# YbhB/YbcL family Raf kinase inhibitor-like protein: minibinder notes

The most distinctive residue of this site is a tryptophan on a strand of the target, a broad aromatic surface for a binder to cover. Around it lie a loop rich in nonpolar residues, a second tryptophan, a proline-glycine stretch and two positively charged residues. The target is a YbhB/YbcL family Raf kinase inhibitor-like protein, and the binder is a 90-residue helical minibinder. All structures and outcomes here were computed, with each interface scored on a predicted model; nothing was measured.

Target sequence: MIIESPAFREGDVIPVKYTCDGEDMSPPLKWRDVPSNAKSIAIICEDPDAPLIKWIHWIIYNIPPEIGELNENIPKKEEIEGGIRQGKNSWNKFGYGGPCPPGKKPHRYYFRMYALDIKINVQQPLKKRNLLKLMEGHIIEEAELMGKYSRK

Starting design: LLKMAKKLLRAFLKRFPDVDVEKLIKEAEADEDDIEQLAKALEKIAEKYEGNDEKQDKVAEDIVENYGEPEHAKVMMLLLANVIIKLEKQ

Modelled complex:
Amino acid sequence: MIIESPAFREGDVIPVKYTCDGEDMSPPLKWRDVPSNAKSIAIICEDPDAPLIKWIHWIIYNIPPEIGELNENIPKKEEIEGGIRQGKNSWNKFGYGGPCPPGKKPHRYYFRMYALDIKINVQQPLKKRNLLKLMEGHIIEEAELMGKYSRK
Amino acid sequence: LLKMAKKLLRAFLKRFPDVDVEKLIKEAEADEDDIEQLAKALEKIAEKYEGNDEKQDKVAEDIVENYGEPEHAKVMMLLLANVIIKLEKQ
């Protein structure tokens, strides 16, 4: 299973459009080779290089395994078309929050993709811990895309 | 640990004096994993500079300087307040 972006390559700088210094919208994502037994896809974007704690930038789940992509600028709300849902990021807001790393040192932003053998059917807003607990024992395959960003 | 957490929260409040931490605690939920991560990071800092209040104060100020956005700082202050509350209940 492979995840990539039309907007940047593995290890490249994330375009400013998808950061706090630009329009702060989610980047476009594409993936392939999803396991045939997958029932849903989840993606978590995180910055492990943030001071003190890992910073969660995006939680999106119940993505249909057949669609193969997400367009840029996913609405910042819990419920999206096609049964797709978003959780709360580290700002306690639904959807994507772009890179905004302190200092001049580049931070790494990991878009971690999970192919799941379930769909997640809960009514409450999810955070990373909730999603990880619900995924426990249900992850068929994982993939990741890493982009970097530093503020000038 | 408790001392270092208080130093850091005070440094955040000095830079972001309009933030109402009590209101944040009442109105926002803190992620338990983030609380744990923060506590572990602060413990390492407290051990590294044990007995050196001046360096602990300087480290707290340096960390806060890296938070230019108030929304980012509010999350950190919420987490710090929760760490302090948990330690004071022990």
């Amino acid at each position: 299973m492979i995840i990539e972006s039309p907007a940047f390559r593995e290890g490249d700088v994330i375009p400013v459009k998808y950061t706090c210094d630009g329009e702060d919208m989610s980047p476009p994502l594409k993936w392939r080779d999803v396991p045939s037994n997958a029932k849903s896809i989840a993606i978590i974007c995180e910055d492990p290089d943030a001071p003190l704690i890992k910073w969660i930038h995006w939680i999106i789940y119940n993505i249909p395994p057949e669609i193969g992509e997400l367009n840029e600028n996913i609405p910042k709300k819990e419920e999206i078309e096609g049964g797709i849902r978003q959780g709360k990021n580290s700002w306690n807001k639904f959807g994507y929050g772009g890179p905004c790393p302190p200092g001049k040192k580049p931070h790494r932003y990991y878009f971690r993709m999970y192919a799941l053998d379930i769909k997640i059917n809960v009514q409450q807003p999810l955070k990373k811990r909730n999603l990880l607990k619900l995924m426990e024992g249900h992850i068929i395959e994982e993939a990741e895309l890493m982009g970097k960003y530093s503020r000038k | 640990l408790l001392k270092m957490a208080k130093k850091l929260l005070r440094a955040f409040l000095k830079r972001f004096p309009d933030v109402d931490v009590e209101k944040l605690i009442k109105e926002a939920e803190a992620d338990e994993d983030d609380i744990e991560q923060l506590a572990k990071a602060l413990e390492k800092i407290a051990e590294k500079y044990e007995g050196n209040d001046e360096k602990q104060d300087k480290v707290a100020e340096d960390i806060v300087e890296n938070y230019g956005e108030p929304e980012h700082a509010k999350v950190m202050m919420l987490l710090l307040a929760n760490v302090i509350i948990k330690l004071e209940k022990q």

The strand tryptophan is W55 of the target, and the second is W91. In the starting model, binder residues H72, V75 and M76 lay against W55, while L38, A41 and I63 covered the target's L52. Binder N66 and Y67 sat by the target's prolines, and binder D33 paired with the target's R129. Each mutant below was made from the best design so far.

## The tryptophans, the K127 edge and L52

The N66Q/H72T mutant scored above the starting design in the predictions and became the best design so far. At position 72, on helix 5, histidine had packed on the target's W55; threonine still did, and added a hydrogen bond to the target's W91. Q66 stayed against the target's P102, as N66 had. The added polar contact probably helped, though the two swaps were not separated.

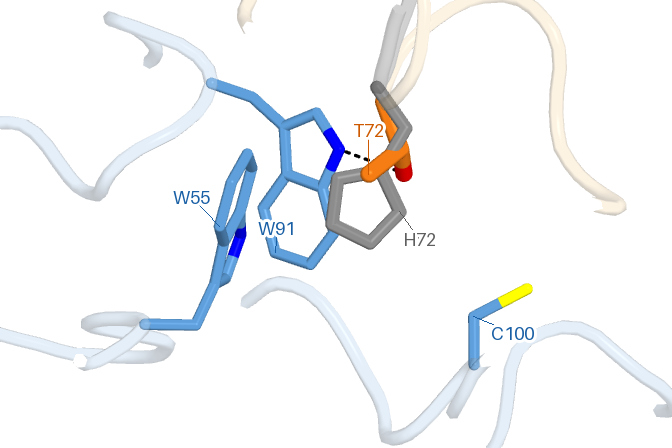
Close-up of the H72T swap with target residues W55, W91 and C100; old side chain gray, new one orange, target residues blue. Only one of the repeated predictions is pictured each time, with dashes for its possible hydrogen bonds; only those that persist from model to model count as bonds in the text.

The E29T mutant showed no real change in predicted affinity, so E29 stayed. This loop residue of the binder only grazed the target's N92 and K127, and threonine lost even that. A contact so thin probably had little to give.

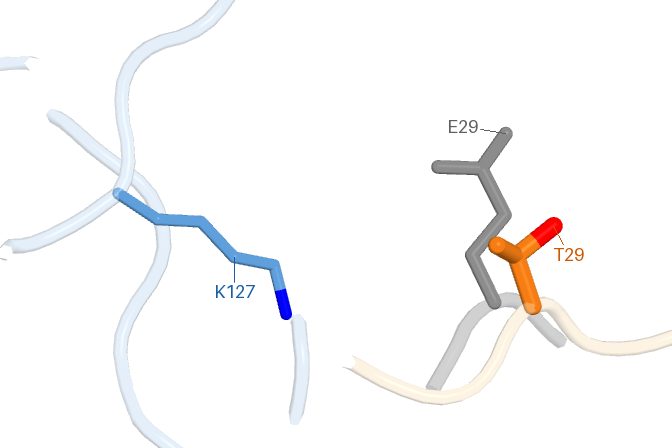
Close-up of the E29T swap beside the target's K127.

The A41S/V64A mutant gained predicted affinity, and both swaps were carried forward. On helix 3, A41 had packed on the target's L52; S41 kept that packing and added a side-chain hydrogen bond to the L52 backbone. A small polar side chain seems to suit this spot, since it can satisfy the backbone without crowding the leucine. Position 64 had no steady contact with the target before or after, so its share is unknown.

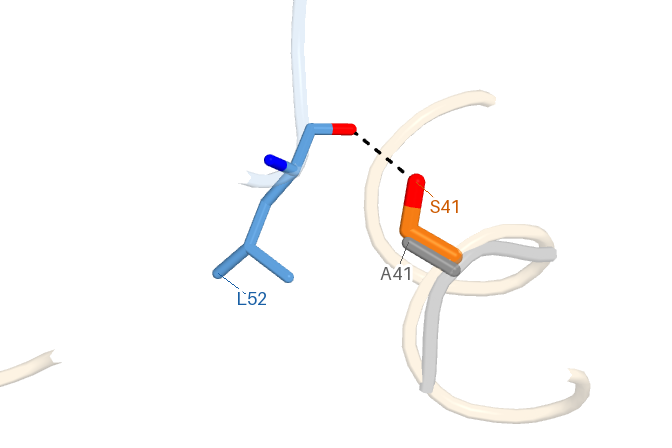
Close-up of the A41S swap at the target's L52.

## The proline end and its surroundings

With D31K/Q66M, predicted affinity fell, and the best design so far was kept. Binder D31 had formed a salt bridge with the target's K127. K31 still lay against that lysine, and its side chain hydrogen-bonded to the backbone of the target's K88 and N89. M66 kept its place on the target's P102 and a backbone-to-backbone hydrogen bond with G103. Placing one lysine beside another likely cost something, but Q66M may have contributed.

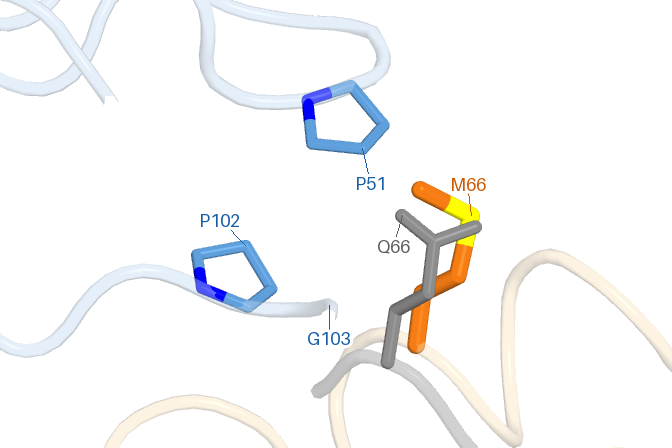
Close-up of the Q66M swap with target residues P51, P102 and G103.

The A39E/G68S/E69H mutant scored above the best design so far by prediction and replaced it. In the loop before helix 5, S68 made a hydrogen bond to the target's R151 that glycine, having no side chain, could not. H69 packed on the target's C20 and C100, where E69 had reached only C100. E39 made no steady contact with the target. The new loop contacts are a plausible source of the gain, but it belongs to the three swaps together.

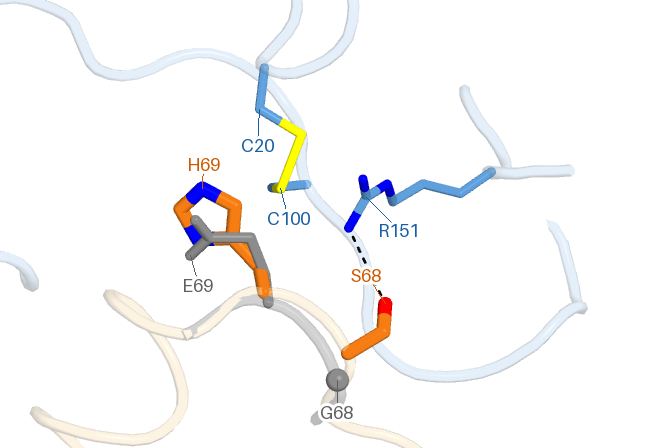
Close-up of the E69H and G68S swaps with target residues C20, C100 and R151.

For D33Q/Y67Q, predicted affinity held about level, and neither swap was kept. Q33 still packed on the target's R129, but without the negative charge that had made a salt bridge. Y67 had packed on the target's P51 and P102 and hydrogen-bonded to the P51 backbone; Q67 merely brushed P102. The contacts do not explain why such losses cost so little, although H69 did gain packing on the target's W91.

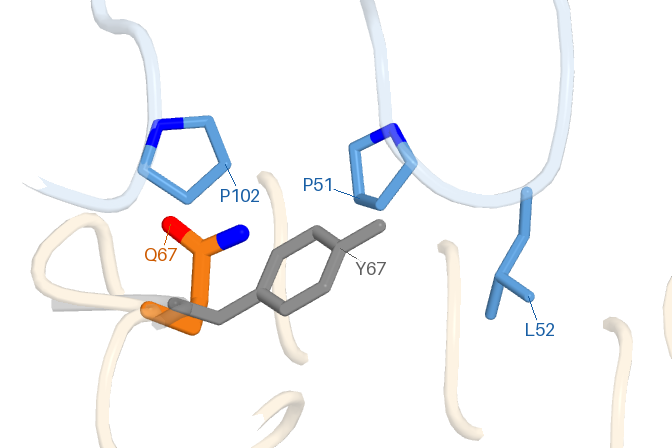
Close-up of the Y67Q swap with target residues P51, L52 and P102.

## Helix 3 along R129 and K54

The E36L mutant came out level with the best design so far in predicted affinity, which left E36 in place. E36 had formed a salt bridge with the target's R129, and L36 made no steady contact with the target. Binder D33 still offered R129 a negative charge, which may be why the loss of one acid was tolerated.

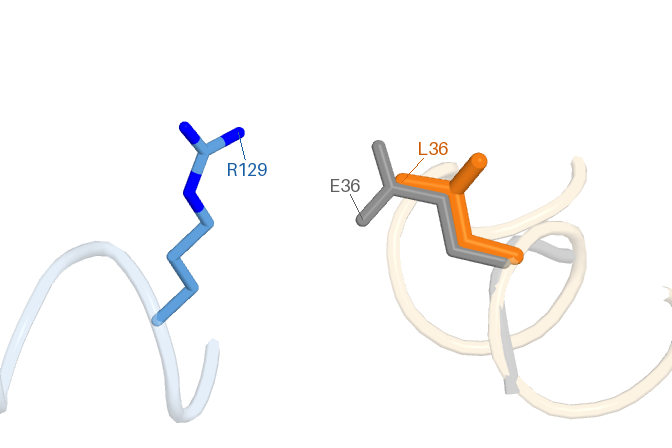
Close-up of the E36L swap facing the target's R129.

The E29M/Q37M mutant scored below the best design so far in the predictions and was dropped. Q37 had packed on the target's I53 while its side chain hydrogen-bonded to the backbone of K54. M37 packed on both residues but could not make that bond with its nonpolar side chain, a likely reason for the drop. M29 lost a glancing contact with the target's N92 and K127, and its part was not tested separately.

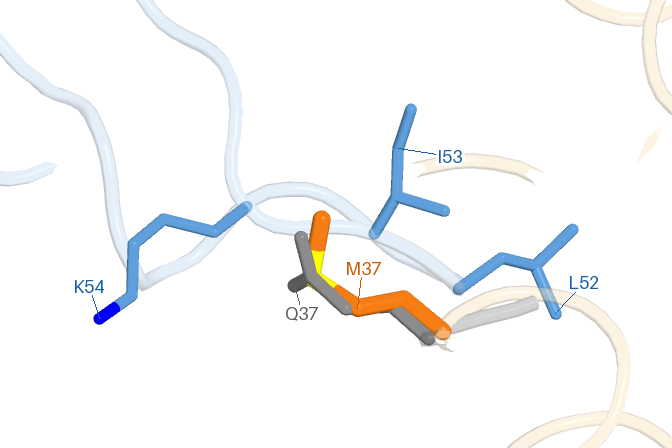
Close-up of the Q37M swap with target residues L52, I53 and K54.

R10N/K40E/H69D left predicted affinity about where it was, and the best design so far stood. Positions 10 and 40 had no steady contact with the target in either version. D69 kept H69's packing on the target's C100 but lost C20. The contact with C20 therefore may not matter much, unless one of the other swaps masked a cost.

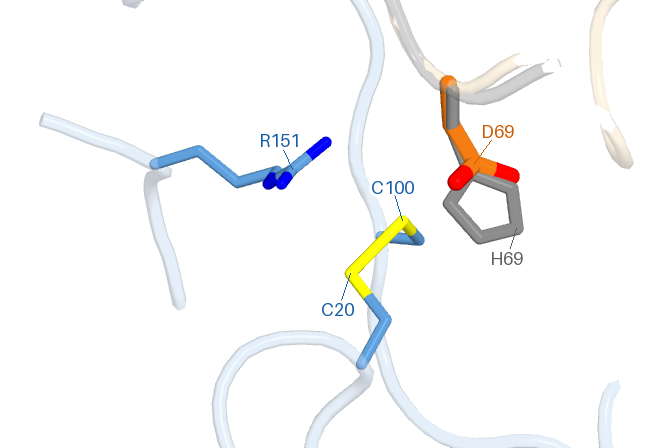
Close-up of the H69D swap with target residues C20, C100 and R151.

## Large and charged side chains around the prolines and W91

The Q66Y/H69W/V75I mutant fell far below the best design so far in predicted affinity, so all three swaps were discarded. Y66 packed on the target's P51 and P102 but lost Q66's contacts with G103, including the backbone-to-backbone hydrogen bond. W69 exchanged the target's C20 for W91 and kept C100, and I75 stayed on both W55 and W91. Two bulky aromatics may have been hard to fit here. Nearby, binder Y67 shifted from the target's P102 to W55, and M76 lost I53.

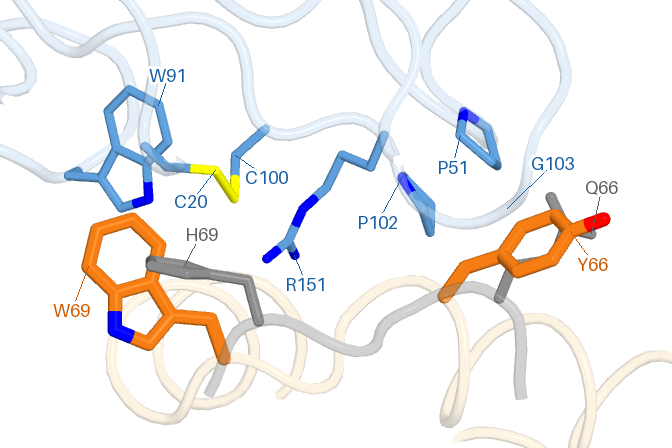
Close-up of the Q66Y and H69W swaps with target residues C20, P51, W91, C100, P102, G103 and R151.

S41M/Y67D/H69R lowered predicted affinity too, and was not carried forward. M41 still packed on the target's L52 but lost the hydrogen bond to its backbone, and D67 lost all steady contact with the target. R69 gained a salt bridge with the target's D24, packing on W91 and a hydrogen bond to the G98 backbone. Those gains evidently did not make up for the rest; losing polar contacts at 41 and 67 is a possible reason, with no single swap isolated.

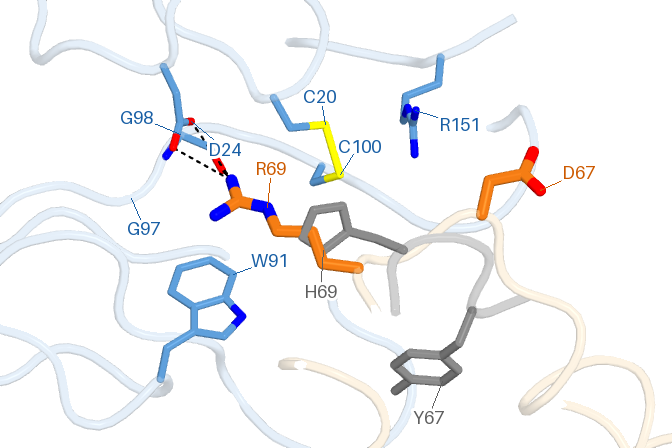
Close-up of the H69R and Y67D swaps with target residues C20, D24, W91, G97, G98, C100 and R151.

## I53 and the binder's own framework

The D34A mutant rose in predicted affinity and became the best design so far. On helix 3, D34 had packed on the target's I53, and A34 only grazed it. Less contact gave a better prediction, perhaps because a charged side chain is a poor neighbor for isoleucine. As a lone swap, this one can be credited with the gain.

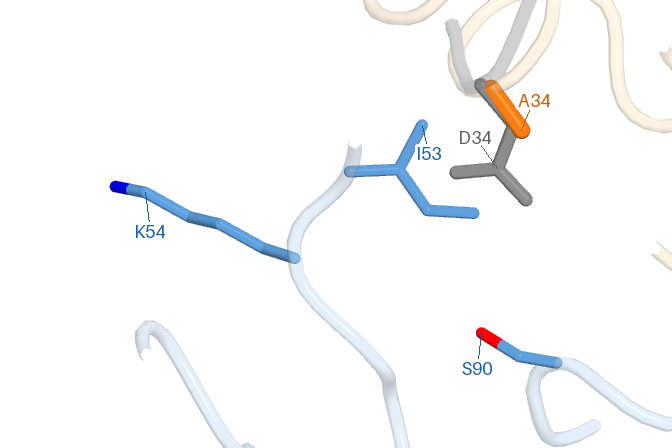
Close-up of the D34A swap with target residues I53, K54 and S90.

F12M/E32G brought a drop in predicted affinity, and the best design so far was retained. Neither position had steady contact with the target before or after, but binder M76 lost its packing on the target's W55. Glycine tends to loosen helices, so E32G may have disturbed helix 3; the contacts cannot confirm it.

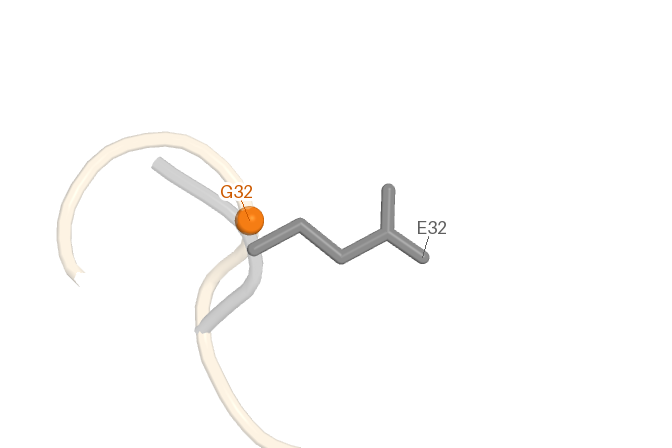
Close-up of the E32G swap, with no target residue near enough to be drawn.

The L1M/M4I/D18E/N82V mutant scored above the best design so far by prediction, and all four swaps were kept. None of these positions touched the target steadily before or after. The interface contacts therefore do not explain the gain, and it cannot be divided among the four.

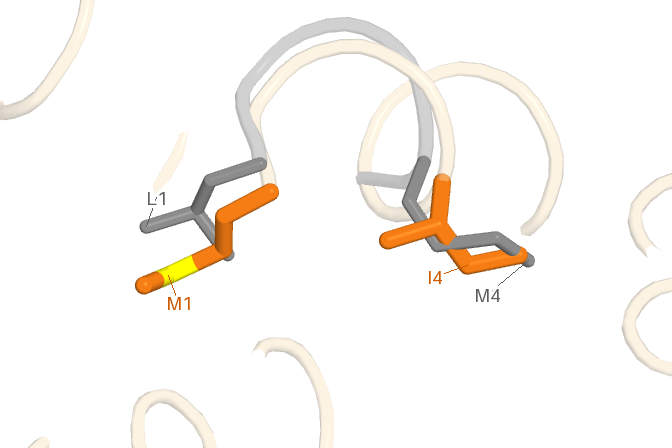
Close-up of the L1M and M4I swaps, with no target residue near enough to be drawn.

## L52, R129 and the K127 edge

The E32N/I63M/E71V mutant lost a great deal of predicted affinity and was rejected. M63 still packed on the target's L52, as I63 had, and V71 grazed W91 much as E71 did. N32 lost a slight contact with the target's R129, along with a negative charge near that arginine. These small differences do not account for so large a fall.

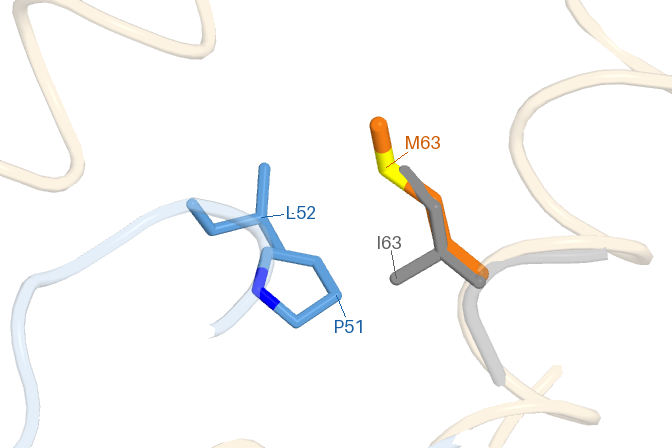
Close-up of the I63M swap with target residues P51 and L52.

For E29T/D31R/E71A, predicted affinity was again far below the best design so far, which remained in place. D31 had packed on the target's K127; R31 put a like charge close to it, and that repulsion is a likely contributor. T29 and A71 kept the faint contacts of the residues they replaced. The backbone of binder A30 gained a hydrogen bond to K127, and I63 gained packing on the target's P51, yet neither offset the fall.

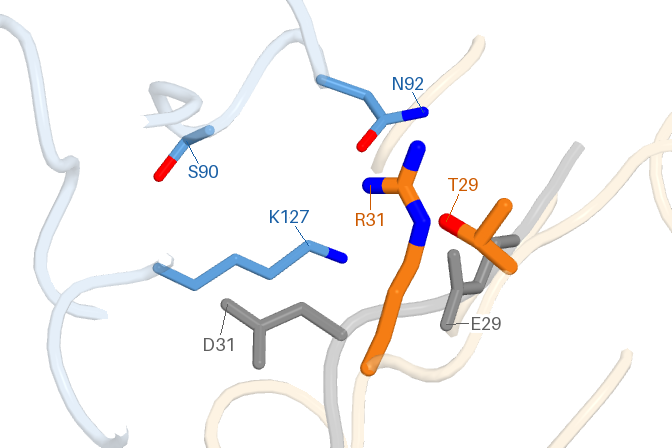
Close-up of the D31R and E29T swaps with target residues S90, N92 and K127.

## The resulting design

The overall best was the L1M/M4I/D18E/N82V mutant, which also carried the swaps kept before it. Its predicted affinity was far above that of the starting design, and its interface was predicted with confidence.

Final design: MLKIAKKLLRAFLKRFPEVDVEKLIKEAEADEDAIEQLEKSLEKIAEKYEGNDEKQDKVAEDIAEQYSHPETAKVMMLLLAVVIIKLEKQ

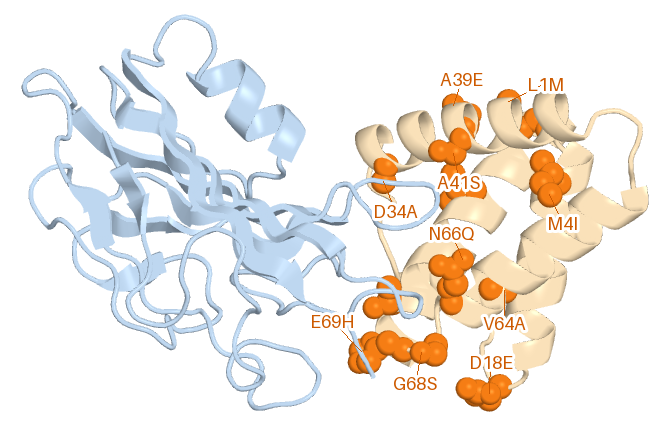
The whole final complex, with the target pale blue, the binder pale orange and the side chains that differ from the start as orange spheres.

## What this target wants from a binder

The predictions favored a nonpolar core with polar contacts at chosen points. Binder L38, I63 and M76 covered the target's L52, while V75 and M76 lay on W55. Threonine at 72 suited the tryptophans, combining packing on W55 with a hydrogen bond to W91.

The loop holding L52 and K54 also favored side chains that could hydrogen-bond to its backbone: serine at 41 and glutamine at 37. Methionine at either position kept packing but lost the bond, and both mutants fell, though each carried other swaps. Beside I53, small, uncharged alanine at 34 was favored over aspartate, the clearest single-swap lesson here.

Near K127, an acid at 31 was the safer choice, since both mutants with a positive charge there fell. R129 also drew acids, at 33 and 36, but losing either one's charge made little difference; losing both at once was never tried.

At the proline end, glutamine at 66 was favored over methionine or tyrosine, always with other swaps present. Position 69 accepted histidine or aspartate, while the mutants with tryptophan or arginine there fell. Y67 made good contacts, but glutamine replaced it without clear cost. Above all, the predictions advised against judging a swap by contact count alone: D34A gained while touching less, and several mutants with new contacts fell.